A binder for this MaoC-like domain-containing protein from Alphaproteobacteria had to solve a mixed chemical problem. The site offers an exposed strand edge that needs backbone hydrogen bonds, with hydrophobic side chains at one end and a basic loop at the other. Binding and structure are computer predictions throughout, and nothing was tested at the bench.

Target sequence: MPAPRCLPARDRRAPNAATRQAGVDDAMGLYFEDFTDELRVVTRGRTVGEGDITLFSGLSGDFNPLHVDAEYCATTPFGERIAHGPLTLAMAIGLMSQQNLIDATTMGLLDLHWSFSGPVRIGDTVHAIVTTVERKPARKPDRGVVTLKLAVVNQRGEQVQTGQMKLLMKRRDQDPNRC

Starting binder: DDLLAYALGVPPEFAEQFPPMPKDDEDDDELEKLENMDPGTPTRPIVYLNVEKDDDGNEKATIRIRMVVVD

Predicted starting complex, target first:
Amino acid sequence: MPAPRCLPARDRRAPNAATRQAGVDDAMGLYFEDFTDELRVVTRGRTVGEGDITLFSGLSGDFNPLHVDAEYCATTPFGERIAHGPLTLAMAIGLMSQQNLIDATTMGLLDLHWSFSGPVRIGDTVHAIVTTVERKPARKPDRGVVTLKLAVVNQRGEQVQTGQMKLLMKRRDQDPNRC
Amino acid sequence: DDLLAYALGVPPEFAEQFPPMPKDDEDDDELEKLENMDPGTPTRPIVYLNVEKDDDGNEKATIRIRMVVVD
């Protein structure tokens, strides 16, 4: 993976979450300090296609008829094929990543807690709303834990999934590769 | 259970094979190890699955994936 492009020893203010969403050339995500209580990011939308479900079935080995058998689904309360819950979860994380919140500044995913409350159908468009739940400095000074909440919302405004992620995030003043 | 199949893509009869969901307020010495681990420390996931009814009687499927340090 190429190193993020950055300027050496500069006095520019570190951008906050709102200003970084517009930067096309910025390869660094947010640092621990940037995930303030006011952080709220609304991602782009992504439409779930039949091809997405087919590819995920092949990748995962999950060919449950709820995802692949339209005739079976016609007899269920869903009425039609629905996306795998984990497929939509993965899409939500991808939508968050496209907002450049976590690239190169995340040290790891520590915990994921995710709830599925509604179906996602072929043709639905989902987006994610990301907010900070809490920040906790770690004992080591170069990092801290950020708990993020993600709400996955469809084109009708319905929340179909919600989750929390605990991410181990670099701290800005302790990152030798800081931009 | 179709809700469980929706959430995980697994047959409902396998749900009992997952460990019980940890409580939200439990202290977790494993999380402390994770927060302070060196780069490259091996970790593994523990997967939890639960299906519960909310106060309105609607079913909600919940997955939790918690990383632990491999000793």
């Amino acid at each position: 993976m190429p190193a993020p492009r950055c300027l050496p020893a500069r006095d520019r203010r570190a951008p906050n979450a709102a200003t970084r969403q517009a930067g096309v050339d910025d390869a660094m995500g947010l640092y621990f300090e940037d995930f303030t209580d006011e952080l709220r990011v609304v991602t782009r939308g992504r439409t779930v296609g039949e091809g997405d479900i087919t590819l995920f079935s092949g990748l995962s080995g999950d060919f449950n008829p709820l995802h692949v058998d339209a005739e079976y689904c016609a007899t269920t309360p869903f009425g039609e094929r629905i996306a795998h819950g984990p497929l939509t979860l993965a899409m939500a994380i991808g939508l968050m990543s496209q907002q450049n919140l976590i690239d190169a500044t995340t040290m790891g995913l520590l915990d994921l807690h995710w709830s599925f409350s509604g179906p996602v159908r072929i043709g639905d468009t989902v987006h994610a709303i990301v907010t900070t739940v809490e920040r906790k400095p770690a004992r080591k000074p170069d990092r801290g834990v950020v708990t993020l909440k993600l709400a996955v919302v469809n084109q009708r405004g319905e929340q179909v999934q919600t989750g929390q992620m605990k991410l181990l995030m670099k701290r800005r003043d302790q990152d030798p590769n800081r931009c | 259970d179709d809700l469980l199949a929706y959430a995980l893509g697994v047959p409902p009869e396998f749900a009992e094979q997952f460990p019980p969901m940890p409580k939200d307020d439990e202290d977790d010495d494993e999380l402390e190890k994770l927060e302070n681990m060196d780069p490259g420390t091996p970790t593994r996931p523990i997967v939890y699955l639960n299906v519960e009814k909310d106060d309105d009687g609607n079913e909600k499927a919940t997955i939790r994936i918690r990383m632990v340090v491999v000793d």

The binder's second strand paired with target residues Leu110 to Phe116. Its first helix lay near the target's Ile82 and Phe116, and its third helix met the loop around Arg139. Each round modified the template, meaning the best design so far. Below, substituted residues are the binder's, and the partners they touch are the target's.

## Round 1: A7T+M67F

Ala7, in the first helix, touched Phe116, while Met67, in the second strand, lay against Leu110. The variant's predicted grip was about the same, so the template stayed. Thr7 met His67 and Ile82 and hydrogen-bonded to Gly85 through its backbone, while Phe67 added Leu109. Both sites apparently had room for more bulk.

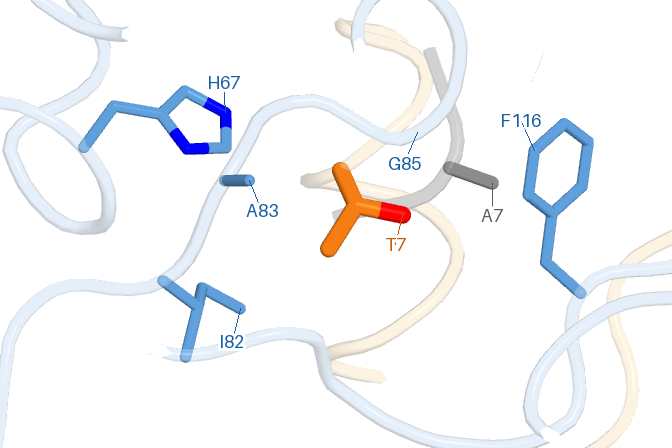
A7T near target His67, Ile82 and Phe116, with the old side chain gray, the new one orange and the target blue. Each close-up shows one of several predicted models, with close polar atoms joined by dashes; the text counts only contacts that most of the models share.

## Round 2: A7S+I63V

Ala7 and the strand residue Ile63 both touched Phe116, and Ile63 paired with Trp114's backbone. The modelled effect on binding was essentially nothing, and neither substitution was kept. Both new residues still reached Phe116, and Val63 retained the pairing, as suits a beta-branched residue.

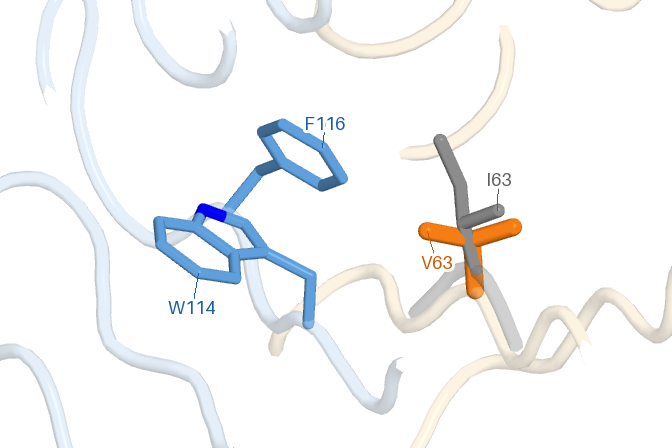
I63V beside target Trp114 and Phe116.

## Round 3: E35D

Glu35, in the third helix, formed a salt bridge with Lys136, touched Val145 and made a backbone hydrogen bond to Arg143. For predicted binding, E35D was detrimental and was dropped. Asp35 touched only Ala138. The binder's Asp28 picked up Lys136, but its Asn36 lost hydrogen bonds to the Arg139 and Lys140 backbone. The shorter carboxylate may have unsettled this junction.

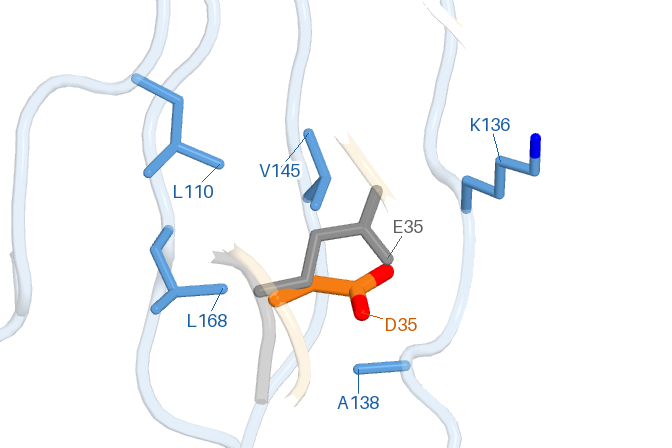
E35D among target Lys136, Ala138 and Val145.

## Round 4: A7G+I65L

Ala7 rested on Phe116, and the strand residue Ile65 both touched and paired with Leu112. The computed grip was no tighter or looser, leaving the template unchanged. Both side-chain contacts disappeared, but Gly7's backbone bonded to His67 and Gly85, and Leu65 stayed paired. Backbone interactions perhaps mattered more here.

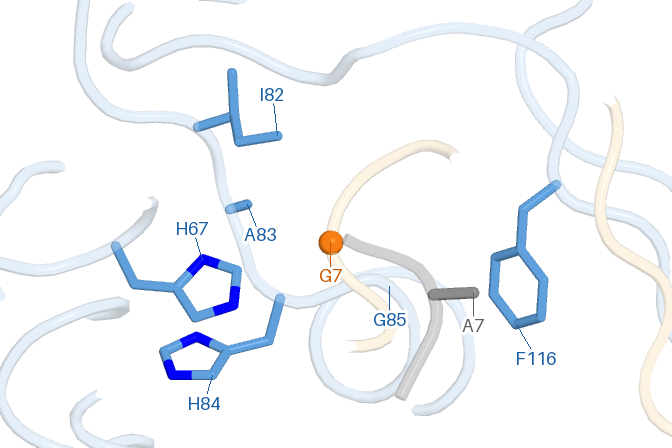
A7G near target His67, Gly85 and Phe116.

## Round 5: E35A+I65W

These replaced Glu35, the partner of Lys136, and Ile65, which lay against Leu112. Predicted binding hardly moved, and the pair was not adopted. Ala35 only grazed its surroundings, while Trp65 spread over Leu109, Asp111 and Leu112. Either the salt bridge was dispensable or the indole compensated for it.

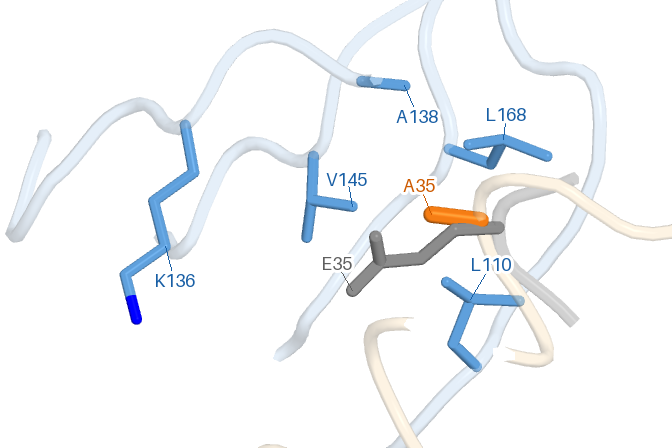
E35A near target Lys136, Ala138 and Val145.

## Round 6: Y6W+E35A

Tyr6, in the first helix, touched Ile82, Gly118 and Pro119 and hydrogen-bonded to the Gly85 and Gly118 backbone; Glu35 still bridged to Lys136. For modelled binding, the pair was beneficial and became the template. Trp6 reached Phe78, and Ala35 kept the backbone bond to Arg143. Aromatic contact with Phe78 is a plausible explanation, though neither substitution was tested alone.

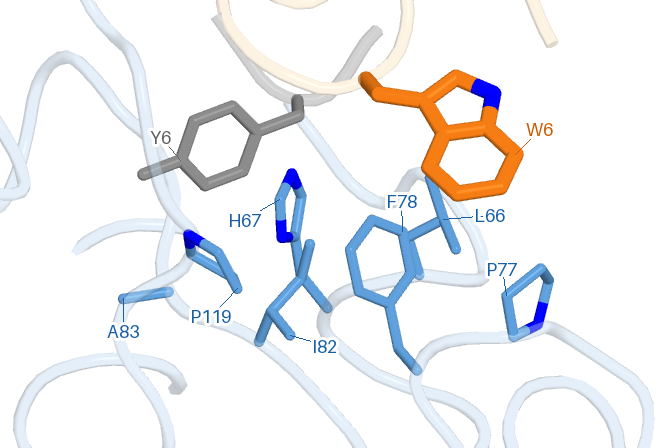
Y6W near target Phe78, Ile82 and Pro119.

## Round 7: W6I+A35K

Trp6 leaned on Phe78, and Ala35's backbone bonded to Arg143. The predicted grip was looser, so both were retained. Ile6 touched Phe78, Ile82 and Pro119, but the binder's Ala7 lost Gly85 and its Leu8 lost Phe116. Lys35 met Ala138 and Val145 without the Arg143 bond. A smaller hydrophobe, or a positive charge beside a basic loop, could be responsible.

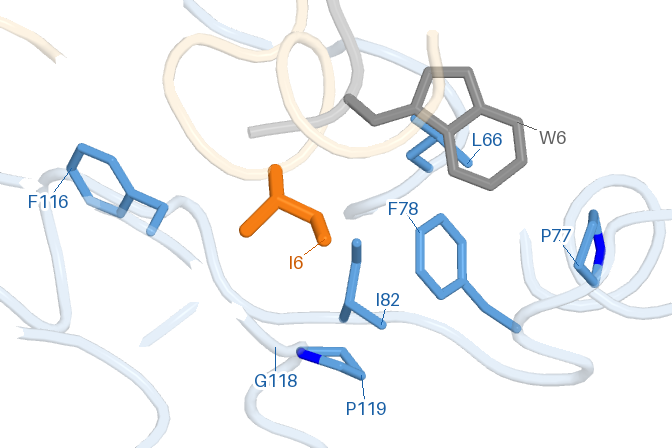
W6I near target Phe78, Ile82 and Pro119.

## Round 8: K60V+T62A

In the second strand, Lys60 touched Ser115 and Ser117, while Thr62 touched His113 and hydrogen-bonded to Ser115. The pair improved computed binding and became the template. Val60 added Phe116, Ala62 made only faint contact, and the binder's Glu52 gained a hydrogen bond to His113. Valine's strand preference and the space freed by alanine may both have helped.

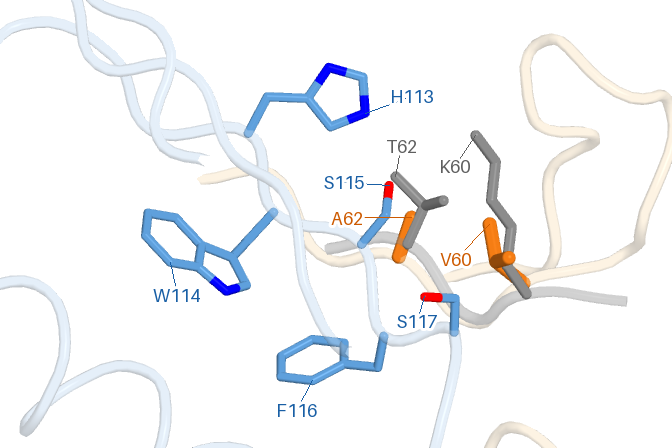
K60V+T62A along the target stretch from His113 to Ser117.

## Round 9: R44E+L49V

Arg44 and Leu49, in the first strand, had no lasting target contacts. For predicted binding, the pair was neutral and was left behind. Neither replacement engaged the target, probably explaining why even a charge reversal went unnoticed.

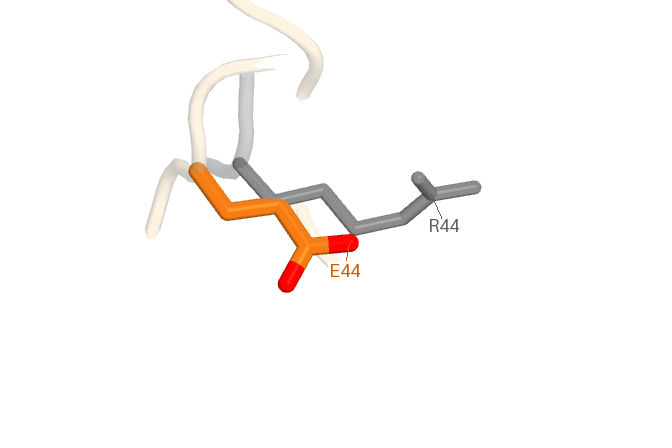
R44E, with no target residue close enough to draw.

## Round 10: A61S+R64Y

Ala61 paired with Phe116's backbone, while Arg64, on the same strand, formed a salt bridge with Asp111 and lay against His113. The modelled grip was far looser, and the variant was discarded. Ser61 stayed paired, and Tyr64 touched both of arginine's partners, hydrogen-bonding to Asp111. Losing the charge pair is a likely cause, but serine may share the blame.

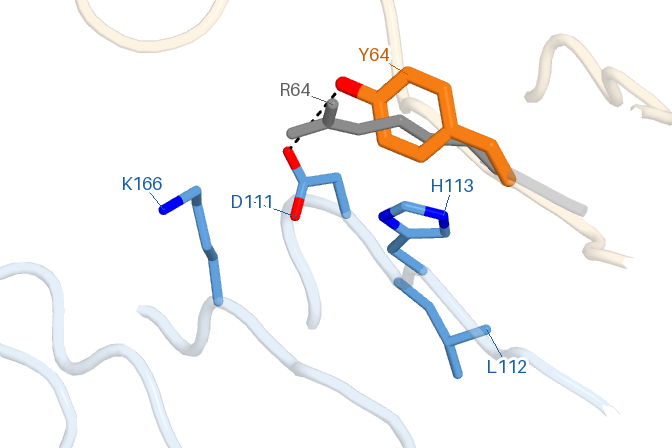
R64Y beside target Asp111 and His113.

## Round 11: E32Y+N36W

In the third helix, Glu32 formed a salt bridge with Arg139, and Asn36 hydrogen-bonded to the Arg139 and Lys140 backbone. The pair reduced predicted binding and was dropped. Both aromatics met Leu110 instead, with Trp36 also reaching Leu168 and Arg143, while the binder's Leu31 lost Leu110 and Lys166. The rings apparently sacrificed the loop's polar network and displaced existing packing.

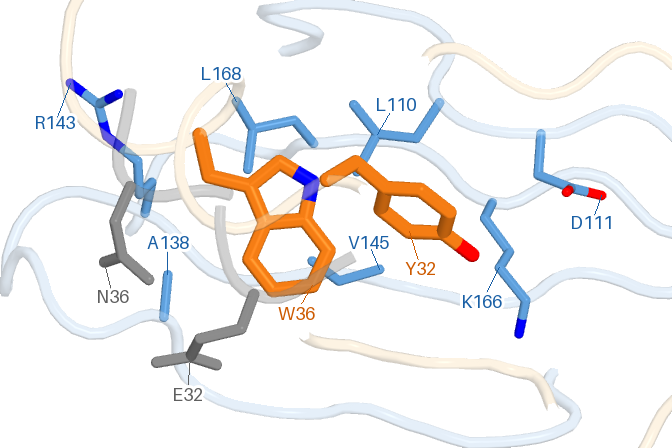
N36W+E32Y near target Leu110, Arg143 and Leu168.

## Round 12: N36H+A61S

Asn36 held the Arg139 and Lys140 backbone, and Ala61 paired with Phe116. For computed binding, this was detrimental, so the template stood. His36 lost the side-chain bond to Lys140 but kept the one to Arg139, and Ser61 remained paired. Histidine may mimic the amide imperfectly, or a hydroxyl may sit poorly beside Phe116.

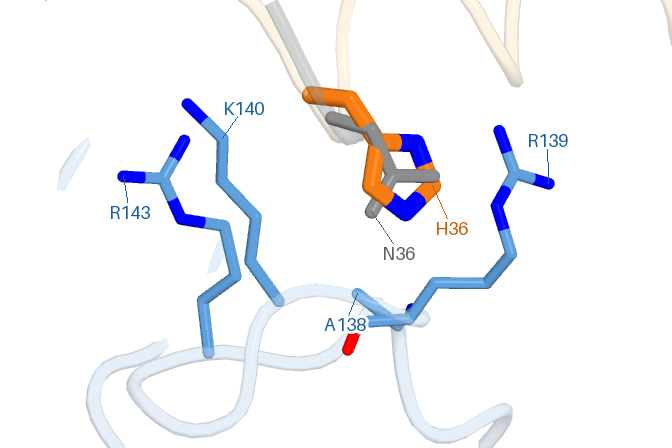
N36H beside target Ala138, Arg139 and Lys140.

## Round 13: M37A+L49V

The loop residue Met37 bonded to Arg143 through its backbone, and Leu49 had no regular partner. The predicted grip was about the same, and neither substitution was kept. Ala37 preserved that bond, suggesting that the methionine side chain contributed little.

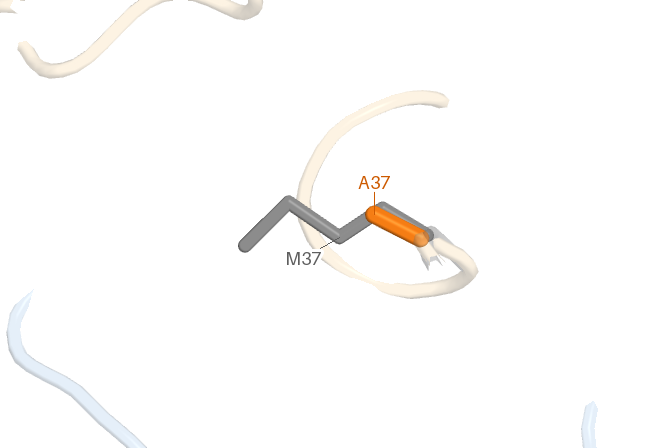
M37A, with no target residue near enough to show.

## Round 14: L8M+I65H

Leu8, in the first helix, touched Phe116, and Ile65 sat against Leu112. Modelled binding declined, so the pair was dropped. Met8 kept Phe116, His65 retained only backbone pairing, and the binder's Trp6 lost a contact with Pro119. Leucine had shed the same Leu112 contact harmlessly in round 4, so histidine's polarity or methionine's flexibility seems a likelier cause.

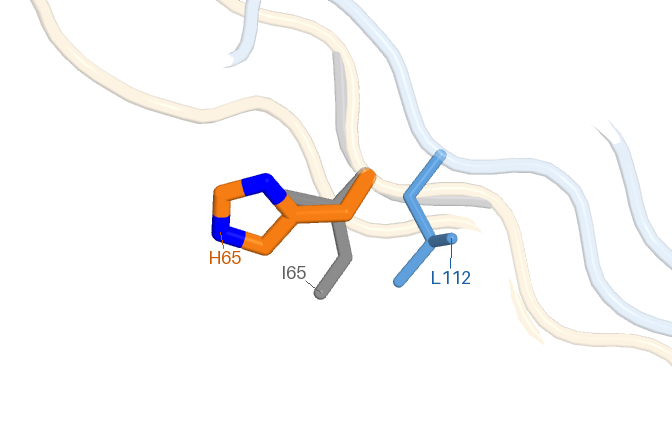
I65H beside target Leu112.

## Round 15: L8F+L31E

Leu8 touched Phe116, while Leu31, in the third helix, lay against Leu110 and Lys166. For predicted binding, the pair was neutral and was not adopted. Phe8 added Pro86, and Glu31 formed salt bridges with Lys136 and Lys166. However, the binder's Arg66 lost its bridge to Asp111 and its Ile65 lost packing with Leu112, so gains and losses may have cancelled.

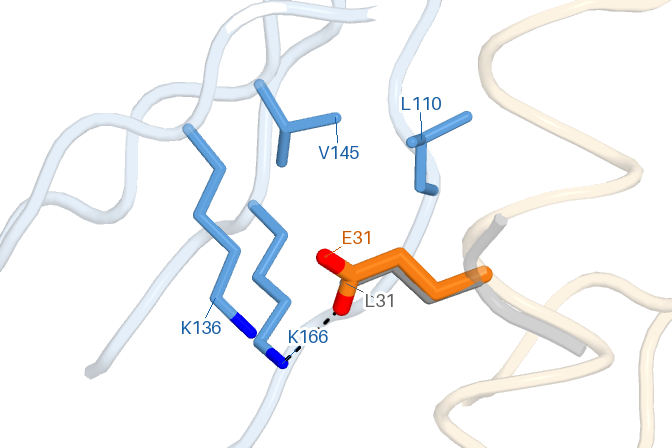
L31E among target Leu110, Lys136 and Lys166.

## Round 16: L3V

Leu3, in the first helix, made no persistent target contact. The computed grip was tighter, and L3V joined the template. Val3 did not engage the target either, so the contacts leave this gain unexplained.

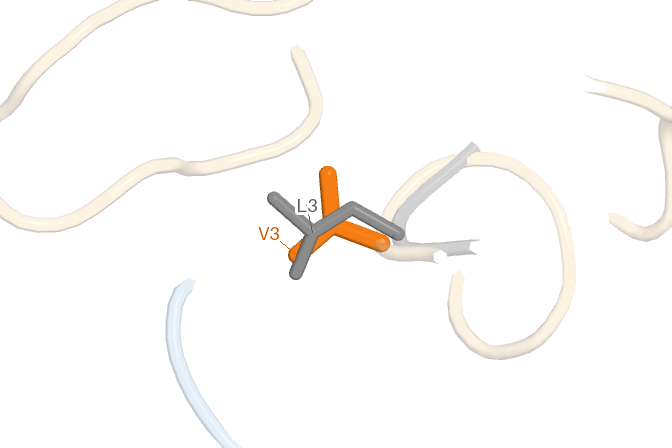
L3V, with no target residue in drawing range.

## Round 17: N58K

Asn58, in the second strand, had no stable partner. The substitution did essentially nothing to predicted binding and was not kept. Lys58 hydrogen-bonded to Ser117's backbone, but tethering a flexible, solvated side chain probably earns little.

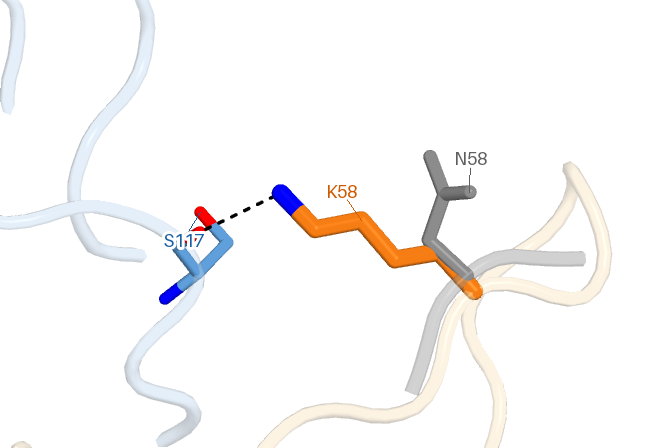
N58K beside target Ser117.

## Round 18: D27I+I63V

Asp27, in the third helix, had no consistent contact, while Ile63 touched Trp114 and Phe116. For modelled binding, the pair was beneficial and became the template. Ile27 settled against Asp111 and Lys166, and Val63 kept Phe116 and its backbone pairing. The binder's Met21 also reached His113, and its Asp24 bridged to Lys166. Removing an acid near Asp111 may have let the helix approach, though valine's share was not isolated.

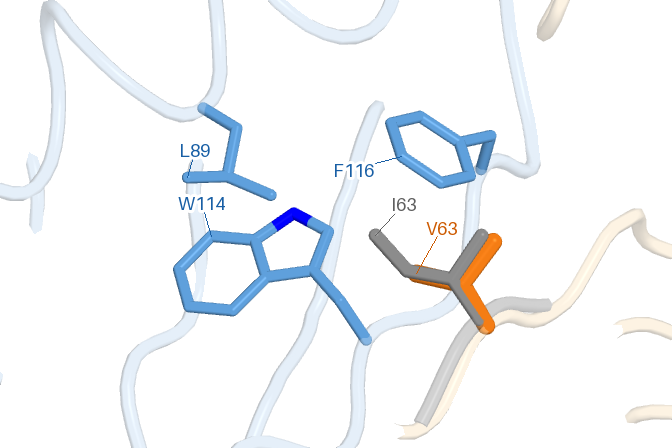
I63V near target Leu89, Trp114 and Phe116.

## What the target wants

The best design carried L3V+Y6W+D27I+E35A+K60V+T62A+I63V. It was predicted to bind far better than the starting binder, with a confidently modelled interface.

Final binder: DDVLAWALGVPPEFAEQFPPMPKDDEIDDELEKLANMDPGTPTRPIVYLNVEKDDDGNEVAAVRIRMVVVD

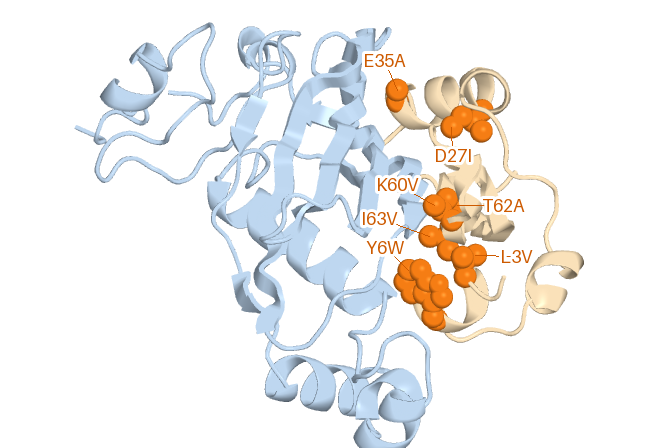
The final complex, with the target pale blue, the binder pale orange and side chains that differ from the start as orange spheres.

The predictions favored an intact strand pairing, with binder positions 61, 63, 65 and 67 bonded to target Phe116, Trp114, Leu112 and Leu110. Small or hydrophobic side chains suited binder positions 60 to 63, with Arg64 facing the target's Asp111. In the first helix they favored tryptophan at 6, which ended up spanning target Phe78, Ile82 and Pro119, with a small residue at 7 and a hydrophobe at 8. Valine at 3 helped for unclear reasons.

In the third helix, the models favored isoleucine at 27 and alanine at 35, with Glu32 and Asn36 holding the target's basic loop. They argued against aspartate at 35 and against paired aromatics at 32 and 36. Tyrosine at 64, serine at 61, histidine at 36 or 65, methionine at 8, isoleucine at 6 and lysine at 35 also deserve caution, although each was predicted to weaken binding only as part of a pair.